Scientist: What surface does this minibinder cover on its target, the PLAT domain-containing protein from Lottia gigantea?

Colleague: A patch made mostly of loops, with a tyrosine, a valine, prolines, glycines and a few charged side chains, beside a tryptophan on a strand. The structures and binding effects we discuss are all computed predictions, not experimental results.

Scientist: The target sequence is: MKLLTGFSDTSYRVEVKTRDVVYAGTNAKVTLRIYGSRGDTGPLQLDQSLNHSDPFKRNYIDTFILTAPVIGQIERIKIEHDNSGPGPGWYLGTVSIDLPSKGRHYEFVCNRWLSKSDDDGAIEREFQLTSSEGNYK

The starting binder, 78 residues long, is: QSERKRKLRQDLVTAGAKKLGRLLYKNGLEEEAEELASPKDADEVLAKMAEIMERFDLPDEVADAFRSFKSKVDALNQ

Predicted complex (target, then binder):
């Protein structure tokens, strides 16, 4: 029997830290895409935080459990928001990704605004992997 | 209808306070930006900004943003 849709999927535990500065938060819809050595996850909506019913506020850590394709070694991410709602700019601190089934941890230090009115006006940004750790076999 | 107007007013306050507060922060007024961030209605935001602008010599960008916010609040009160 072939189960193509579930065969290459795995669980991703993603933590997103919003900076602890005034007005860092957003009400916009946030999307993450994770890129690895063997492919990418496609867009992942970050809308069901385990920590907060209203995510991405100042000094929040928001955790998401996502099911997505296996992509090999994680190398970079793209993160964006749809600029919706009032005051949608967002000061992103870090994104951490765990693959519990593999015992791997990946960290992205971002420290950038995603805001049409700040810095270069970008509401989507790519970040290269900052560090990783875990058990390898 | 009255629910819709309340939502529009709250959204205006949210967007306006955020824009003004970030301009204060950009100009080194972090404590004042924090004070503006506490929950306020439109009139409270206007009053706080007027106080801040009286106390500090701020760039035209801040004054322009304040006048824009006030104009939007006044329009919504019509």
């Amino acid at each position: 029997m072939k189960l193509l849709t579930g065969f290459s999927d795995t669980s991703y535990r993603v933590e997103v830290k919003t900076r602890d500065v005034v007005y860092a938060g957003t009400n916009a819809k946030v999307t993450l895409r994770i890129y690895g050595s063997r492919g990418d996850t496609g867009p992942l909506q970050l809308d069901q935080s385990l920590n907060h019913s209203d995510p991405f506020k100042r000094n929040y850590i928001d955790t998401f459990i996502l099911t997505a394709p296996v992509i090999g070694q994680i190398e970079r991410i793209k993160i964006e928001h749809d600029n919706s709602g009032p005051g949608p700019g967002w000061y992103l601190g870090t994104v951490s990704i765990d693959l519990p089934s593999k015992g791997r941890h990946y960290e992205f230090v971002c420290n950038r605004w995603l805001s049409k009115s700040d810095d270069d006006g970008a509401i989507e940004r790519e970040f290269q992997l900052t560090s990783s750790e875990g058990n390898y076999k | 209808q009255s629910e819709r107007k309340r939502k529009l007013r709250q959204d205006l306050v949210t967007a306006g306070a955020k824009k003004l507060g970030r301009l204060l922060y950009k100009n080194g007024l972090e404590e004042e930006a924090e004070e503006l961030a506490s929950p306020k209605d439109a009139d409270e935001v206007l009053a706080k900004m007027a106080e801040i602008m009286e106390r500090f010599d701020l760039p035209d960008e801040v004054a322009d943003a304040f006048r824009s916010f006030k104009s939007k609040v006044d329009a919504l009160n019509q």

How do they fit together?

Colleague: On the binder's first helix, D11, T14 and A15 rest against target P86. Binder K18 hydrogen-bonds to the backbone of target Y23, G25, G87 and G89, while binder R22 reaches target Y23, W113 and D118. On the second helix, E34 meets target V22 and R58, and A37 lies against target Y23 and hydrogen-bonds to it through its own backbone.

Scientist: With that design as the parent, what does L36F in the second helix do?

Colleague: It is predicted to be deleterious. The leucine only grazes target Y23, and with phenylalanine the binder has no reliable placement on the target. The larger, rigid ring may fit poorly there.

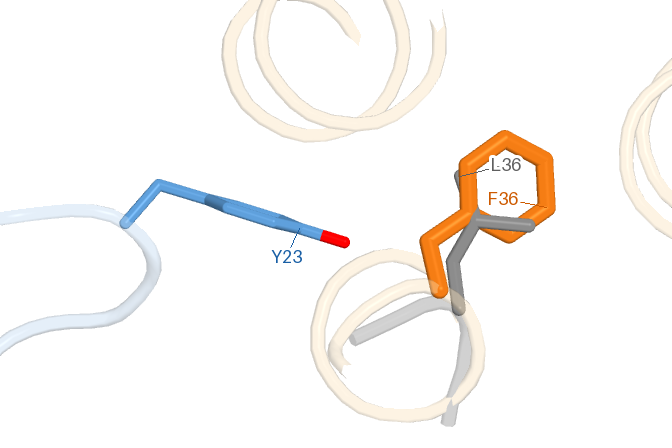
L36F is shown near target Y23, with the old side chain in gray, the new one in orange and the target in blue. These views use one predicted model apiece and draw its polar contacts as dashes; the discussion ignores those that don't recur across predictions.

Scientist: What about R22L, in the first helix?

Colleague: Predicted affinity rises, and this candidate becomes the parent. Arginine lies against target Y23 and W113 and forms a salt bridge with D118. Leucine gives up the bridge but keeps both aromatic contacts, which suggests that nonpolar packing against the rings is worth more here than the charge pair.

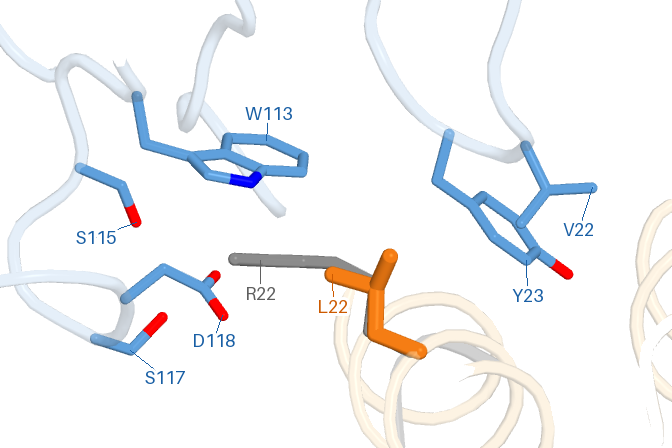
R22L is shown with target residues including Y23, W113 and D118.

Scientist: And G21N, one position earlier?

Colleague: That is expected to reduce affinity sharply. The glycine makes only glancing contact with target Y23, and the asparagine candidate has no dependable binding mode. Glycine has no side chain, so even a light contact can mark a spot with little spare room.

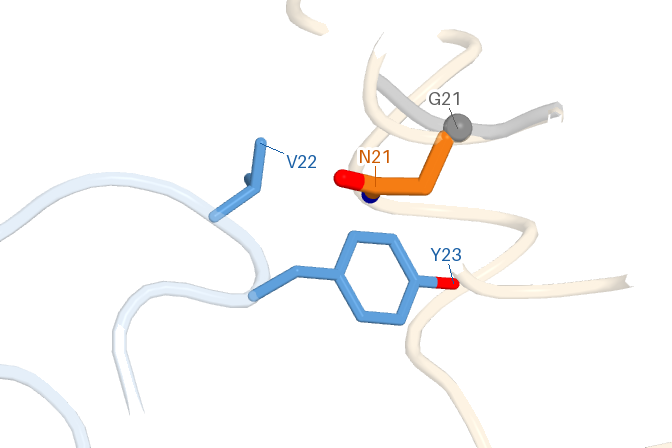
G21N is overlaid on the parent's pose beside target V22 and Y23.

Scientist: How does A17Q+E34K+L36I fare?

Colleague: Predicted affinity falls steeply. In the parent, binder A17 brushes target Y23, the backbone of binder L36 hydrogen-bonds to that tyrosine, and binder E34 touches target V22 and forms a salt bridge with R58. The candidate cannot be placed with confidence. Lysine could repel that arginine, but the three effects cannot be separated.

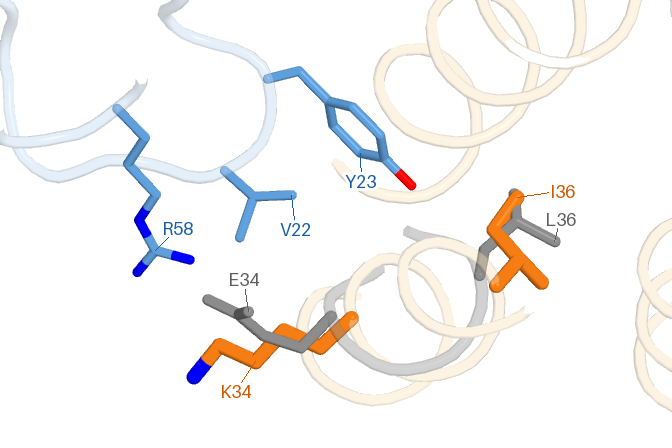
E34K and L36I are shown with target V22, Y23 and R58.

Scientist: What happens with K18N, in the first helix?

Colleague: It is predicted to be strongly deleterious. The lysine lies along target Y23 and G87 and hydrogen-bonds to the backbone of the target's loops. With asparagine, no convincing complex emerges. Asparagine can donate hydrogen bonds too, but it is uncharged and probably too short to reach the same backbone oxygens.

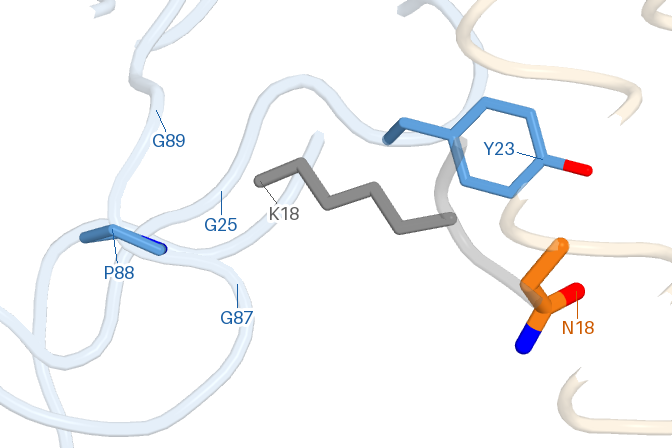
K18N is shown with target Y23, G25, G87, P88 and G89.

Scientist: And D11S+K18S+Y25N, all on that helix?

Colleague: The combination is expected to reduce affinity greatly. It alters binder D11, which touches target P86, and binder Y25, which touches target V22, and removes the lysine that bonds to the loops. The new arrangement is uncertain. Losing the lysine could be enough, given K18N, though the others may contribute.

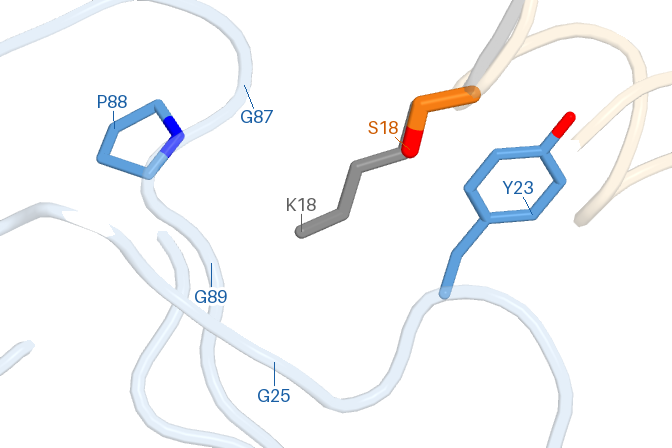
K18S is superimposed on the parent's pose among target Y23, G25, G87, P88 and G89.

Scientist: What does Y25R do by itself?

Colleague: Predicted affinity falls a long way. The binder's tyrosine rests on target V22, whereas the arginine candidate finds no well-defined position. A charged side chain is plausibly a poor neighbour for that nonpolar valine.

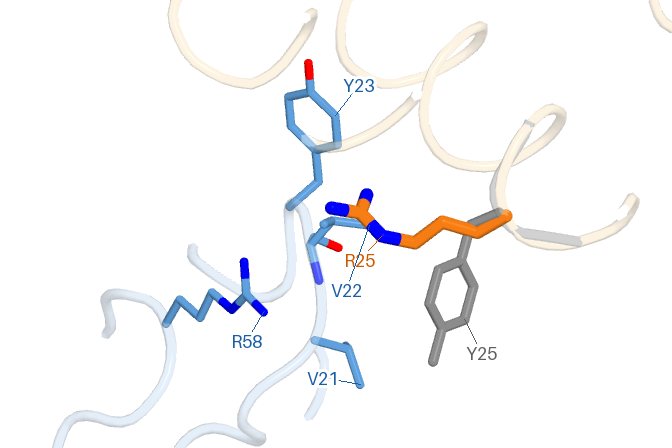
Y25R is laid onto the parent's pose near target V21, V22, Y23 and R58.

Scientist: How about G21P?

Colleague: It is predicted to be highly deleterious. The glycine sits at the edge of target Y23, and with proline the docking becomes unreliable. Like asparagine, proline adds bulk where space may be short. It also lacks the backbone NH that a helix uses for hydrogen bonding, so it may distort the first helix.

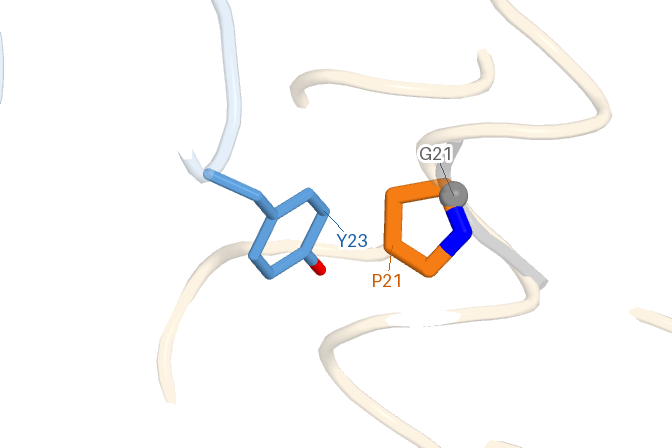
G21P is overlaid on the parent's pose next to target Y23.

Scientist: What comes of L22E+E34R+A37L?

Colleague: A large fall in predicted affinity, with no trustworthy complex to inspect. Judging from the parent, glutamate puts a charge where binder L22 meets target Y23 and W113, and arginine faces the like charge of target R58. Leucine may also crowd target Y23 where binder A37 fits. Any of these could be responsible.

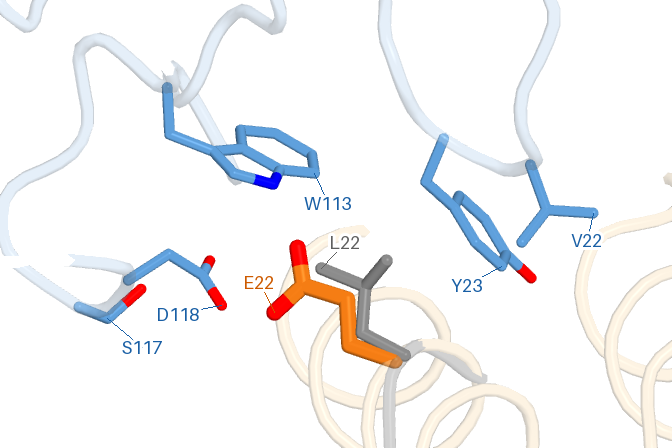
L22E is set on the parent's pose with target residues including Y23, W113 and D118.

Scientist: And G21I+E34V+L36F?

Colleague: This candidate is expected to reduce affinity severely. Binder G21 and L36, both next to target Y23, become larger, and valine cannot keep the salt bridge to target R58. Where the binder would sit is unclear. The result agrees with the single substitutions at 21 and 36, without showing which matters most.

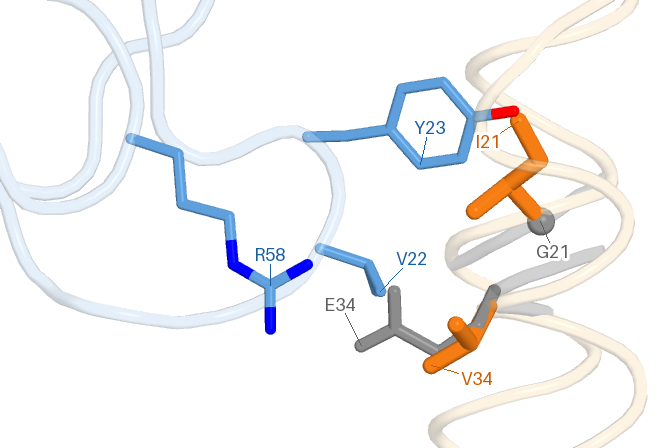
E34V and G21I are superimposed on the parent's pose with target V22, Y23 and R58.

Scientist: What about Y25V, in the first helix?

Colleague: It is expected to enhance affinity greatly, so the parent now carries R22L+Y25V. Tyrosine leans on target V22, while the new valine only skims it, so the contacts do not explain the gain. Taken with Y25R, the result suggests that this position prefers a compact, nonpolar side chain.

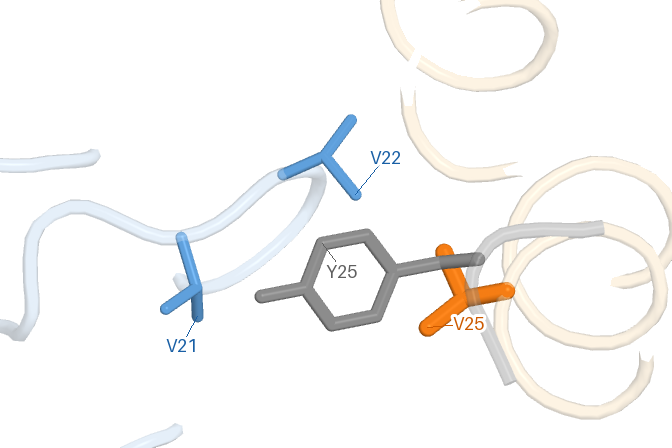
Y25V is shown beside target V21 and V22.

Scientist: How does A17V+E34Q+L36I compare with that parent?

Colleague: Predicted affinity falls sharply. Binder position 17 trades a backbone hydrogen bond to target Y23 for packing against it, and the backbone of binder A33 gains a bond to that tyrosine. Isoleucine, like leucine, hardly reaches it. Glutamine still touches target V22 but loses the salt bridge to R58, a plausible cost that this candidate does not isolate.

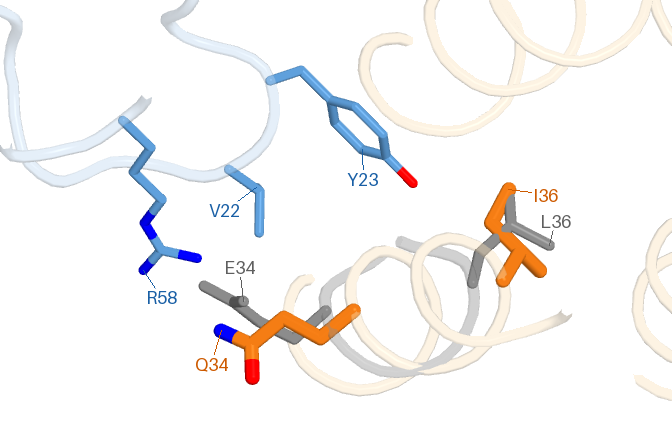
E34Q and L36I are shown with target V22, Y23 and R58.

Scientist: And A33Q, in the second helix?

Colleague: It is predicted to be strongly deleterious. The alanine lightly touches target V22 and Y23, and glutamine leaves the binder without a credible placement. A longer, polar side chain may not fit so close to that loop.

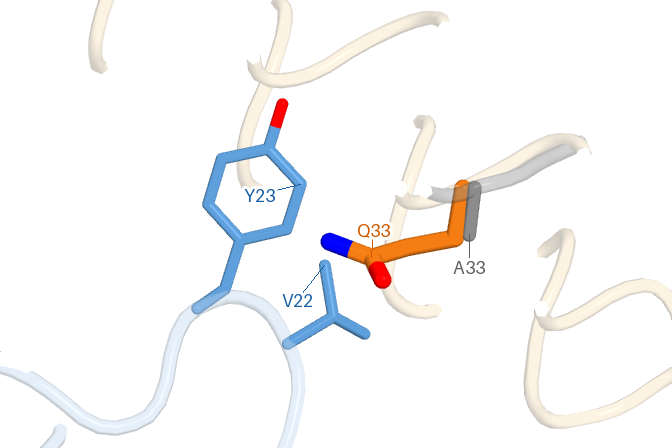
A33Q is laid onto the parent's pose near target V22 and Y23.

Scientist: What does L22A do?

Colleague: It is expected to reduce affinity substantially. Leucine contacts both target Y23 and W113, while the alanine candidate gives no reliable complex. A methyl group is probably too small to span rings that arginine and leucine both reach, so being nonpolar seems insufficient.

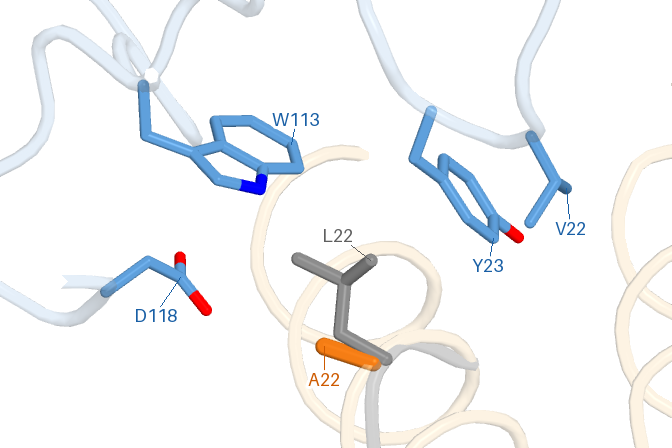
L22A is overlaid on the parent's pose with target V22, Y23, W113 and D118.

Scientist: How about G21K+V25S+E34N?

Colleague: Predicted affinity falls steeply, and the binding geometry is unresolved. Lysine adds a long side chain near target Y23, serine puts a polar group by target V22, and asparagine removes the charge that pairs with target R58. Each is a possible cause.

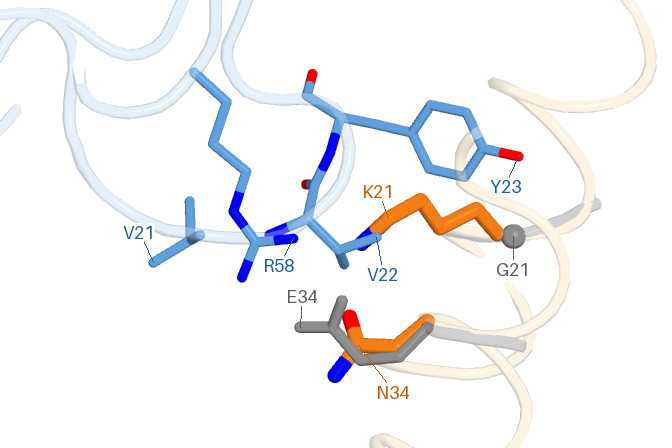
E34N and G21K are set on the parent's pose with target V21, V22, Y23 and R58.

Scientist: What does L36I do alone?

Colleague: It is predicted to be highly deleterious. Leucine just brushes target Y23, and the isoleucine's backbone forms a hydrogen bond to it, so the contacts do not account for the loss. Isoleucine branches next to the backbone and suits helices less well. Since phenylalanine also fares worse, leucine's particular shape may support the second helix.

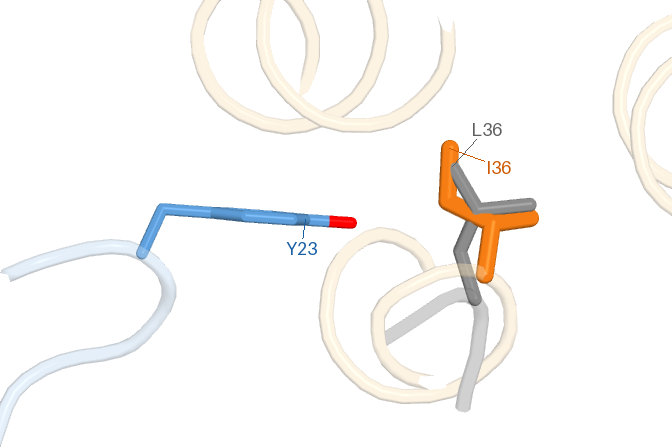
L36I is shown next to target Y23.

Scientist: And T14I+S38E+K48F?

Colleague: That is predicted to be beneficial, and all three substitutions pass into the parent. In the first helix, isoleucine lies against target P86 as threonine does, and may offer the proline ring a better nonpolar partner. Binder positions 38, in a loop, and 48, in the third helix, make no consistent target contact before or after. They could act through the fold, so T14I cannot take sole credit.

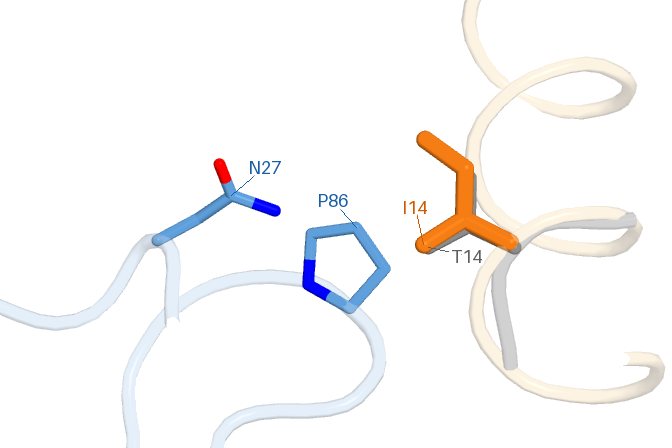
T14I is shown with target N27 and P86.

Scientist: What does L36I do in this parent?

Colleague: Predicted affinity again falls sharply. Leucine's faint contact with target Y23 gives way to a backbone hydrogen bond, and the backbone of binder A33 gains one to the same tyrosine. The contacts leave the loss unexplained, and show that added hydrogen bonds need not mean a better prediction.

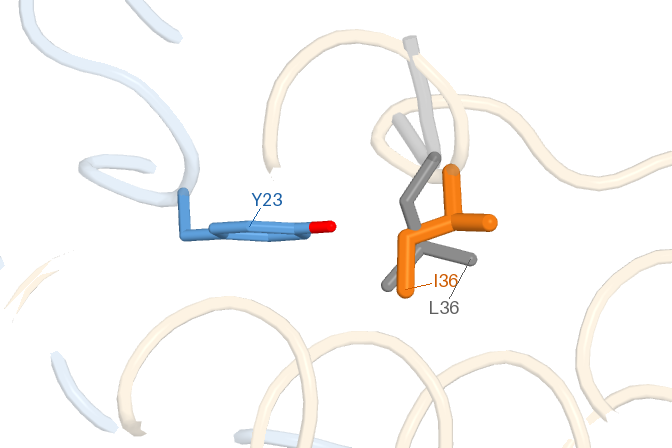
L36I is drawn with target Y23.

Scientist: Which design comes out best overall?

Colleague: The one carrying T14I+R22L+Y25V+S38E+K48F. Its predicted affinity is far above that of the starting binder, and its interface is modelled with confidence. Its sequence is: QSERKRKLRQDLVIAGAKKLGLLLVKNGLEEEAEELAEPKDADEVLAFMAEIMERFDLPDEVADAFRSFKSKVDALNQ

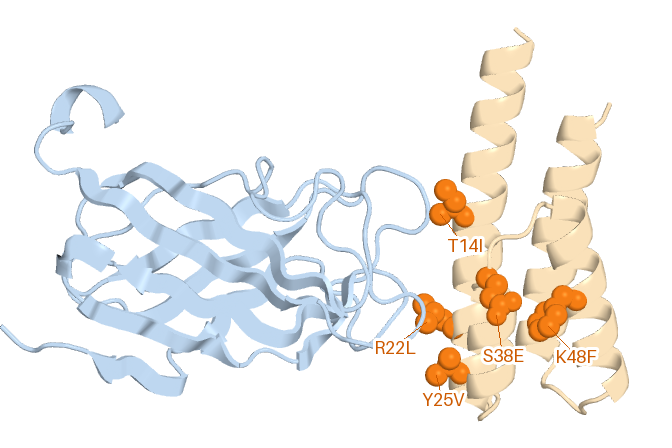
The whole final complex is shown with the target in pale blue, the binder in pale orange and the side chains that differ from the start as orange spheres.

Scientist: So what does this target want from a binder?

Colleague: The predictions favor an interface built around target Y23. On the binder's first helix, they favor lysine at 18 to bond with the backbone of the target's loops, leucine at 22 to span target Y23 and W113, and a compact nonpolar valine at 25 near target V22. Binder D11, I14 and A15 cover target P86, though the isoleucine's benefit appears only together with S38E and K48F. On the second helix, the best design keeps glutamate at 34 opposite target R58 and alanine at 37 against target Y23, although changes to these two occur only in combinations.

The predictions disfavor enlarging binder G21 or A33 and replacing binder L36 with isoleucine or phenylalanine, however slight their contacts look. They also argue against shortening the side chain at 18, shrinking 22 to alanine or placing arginine at 25.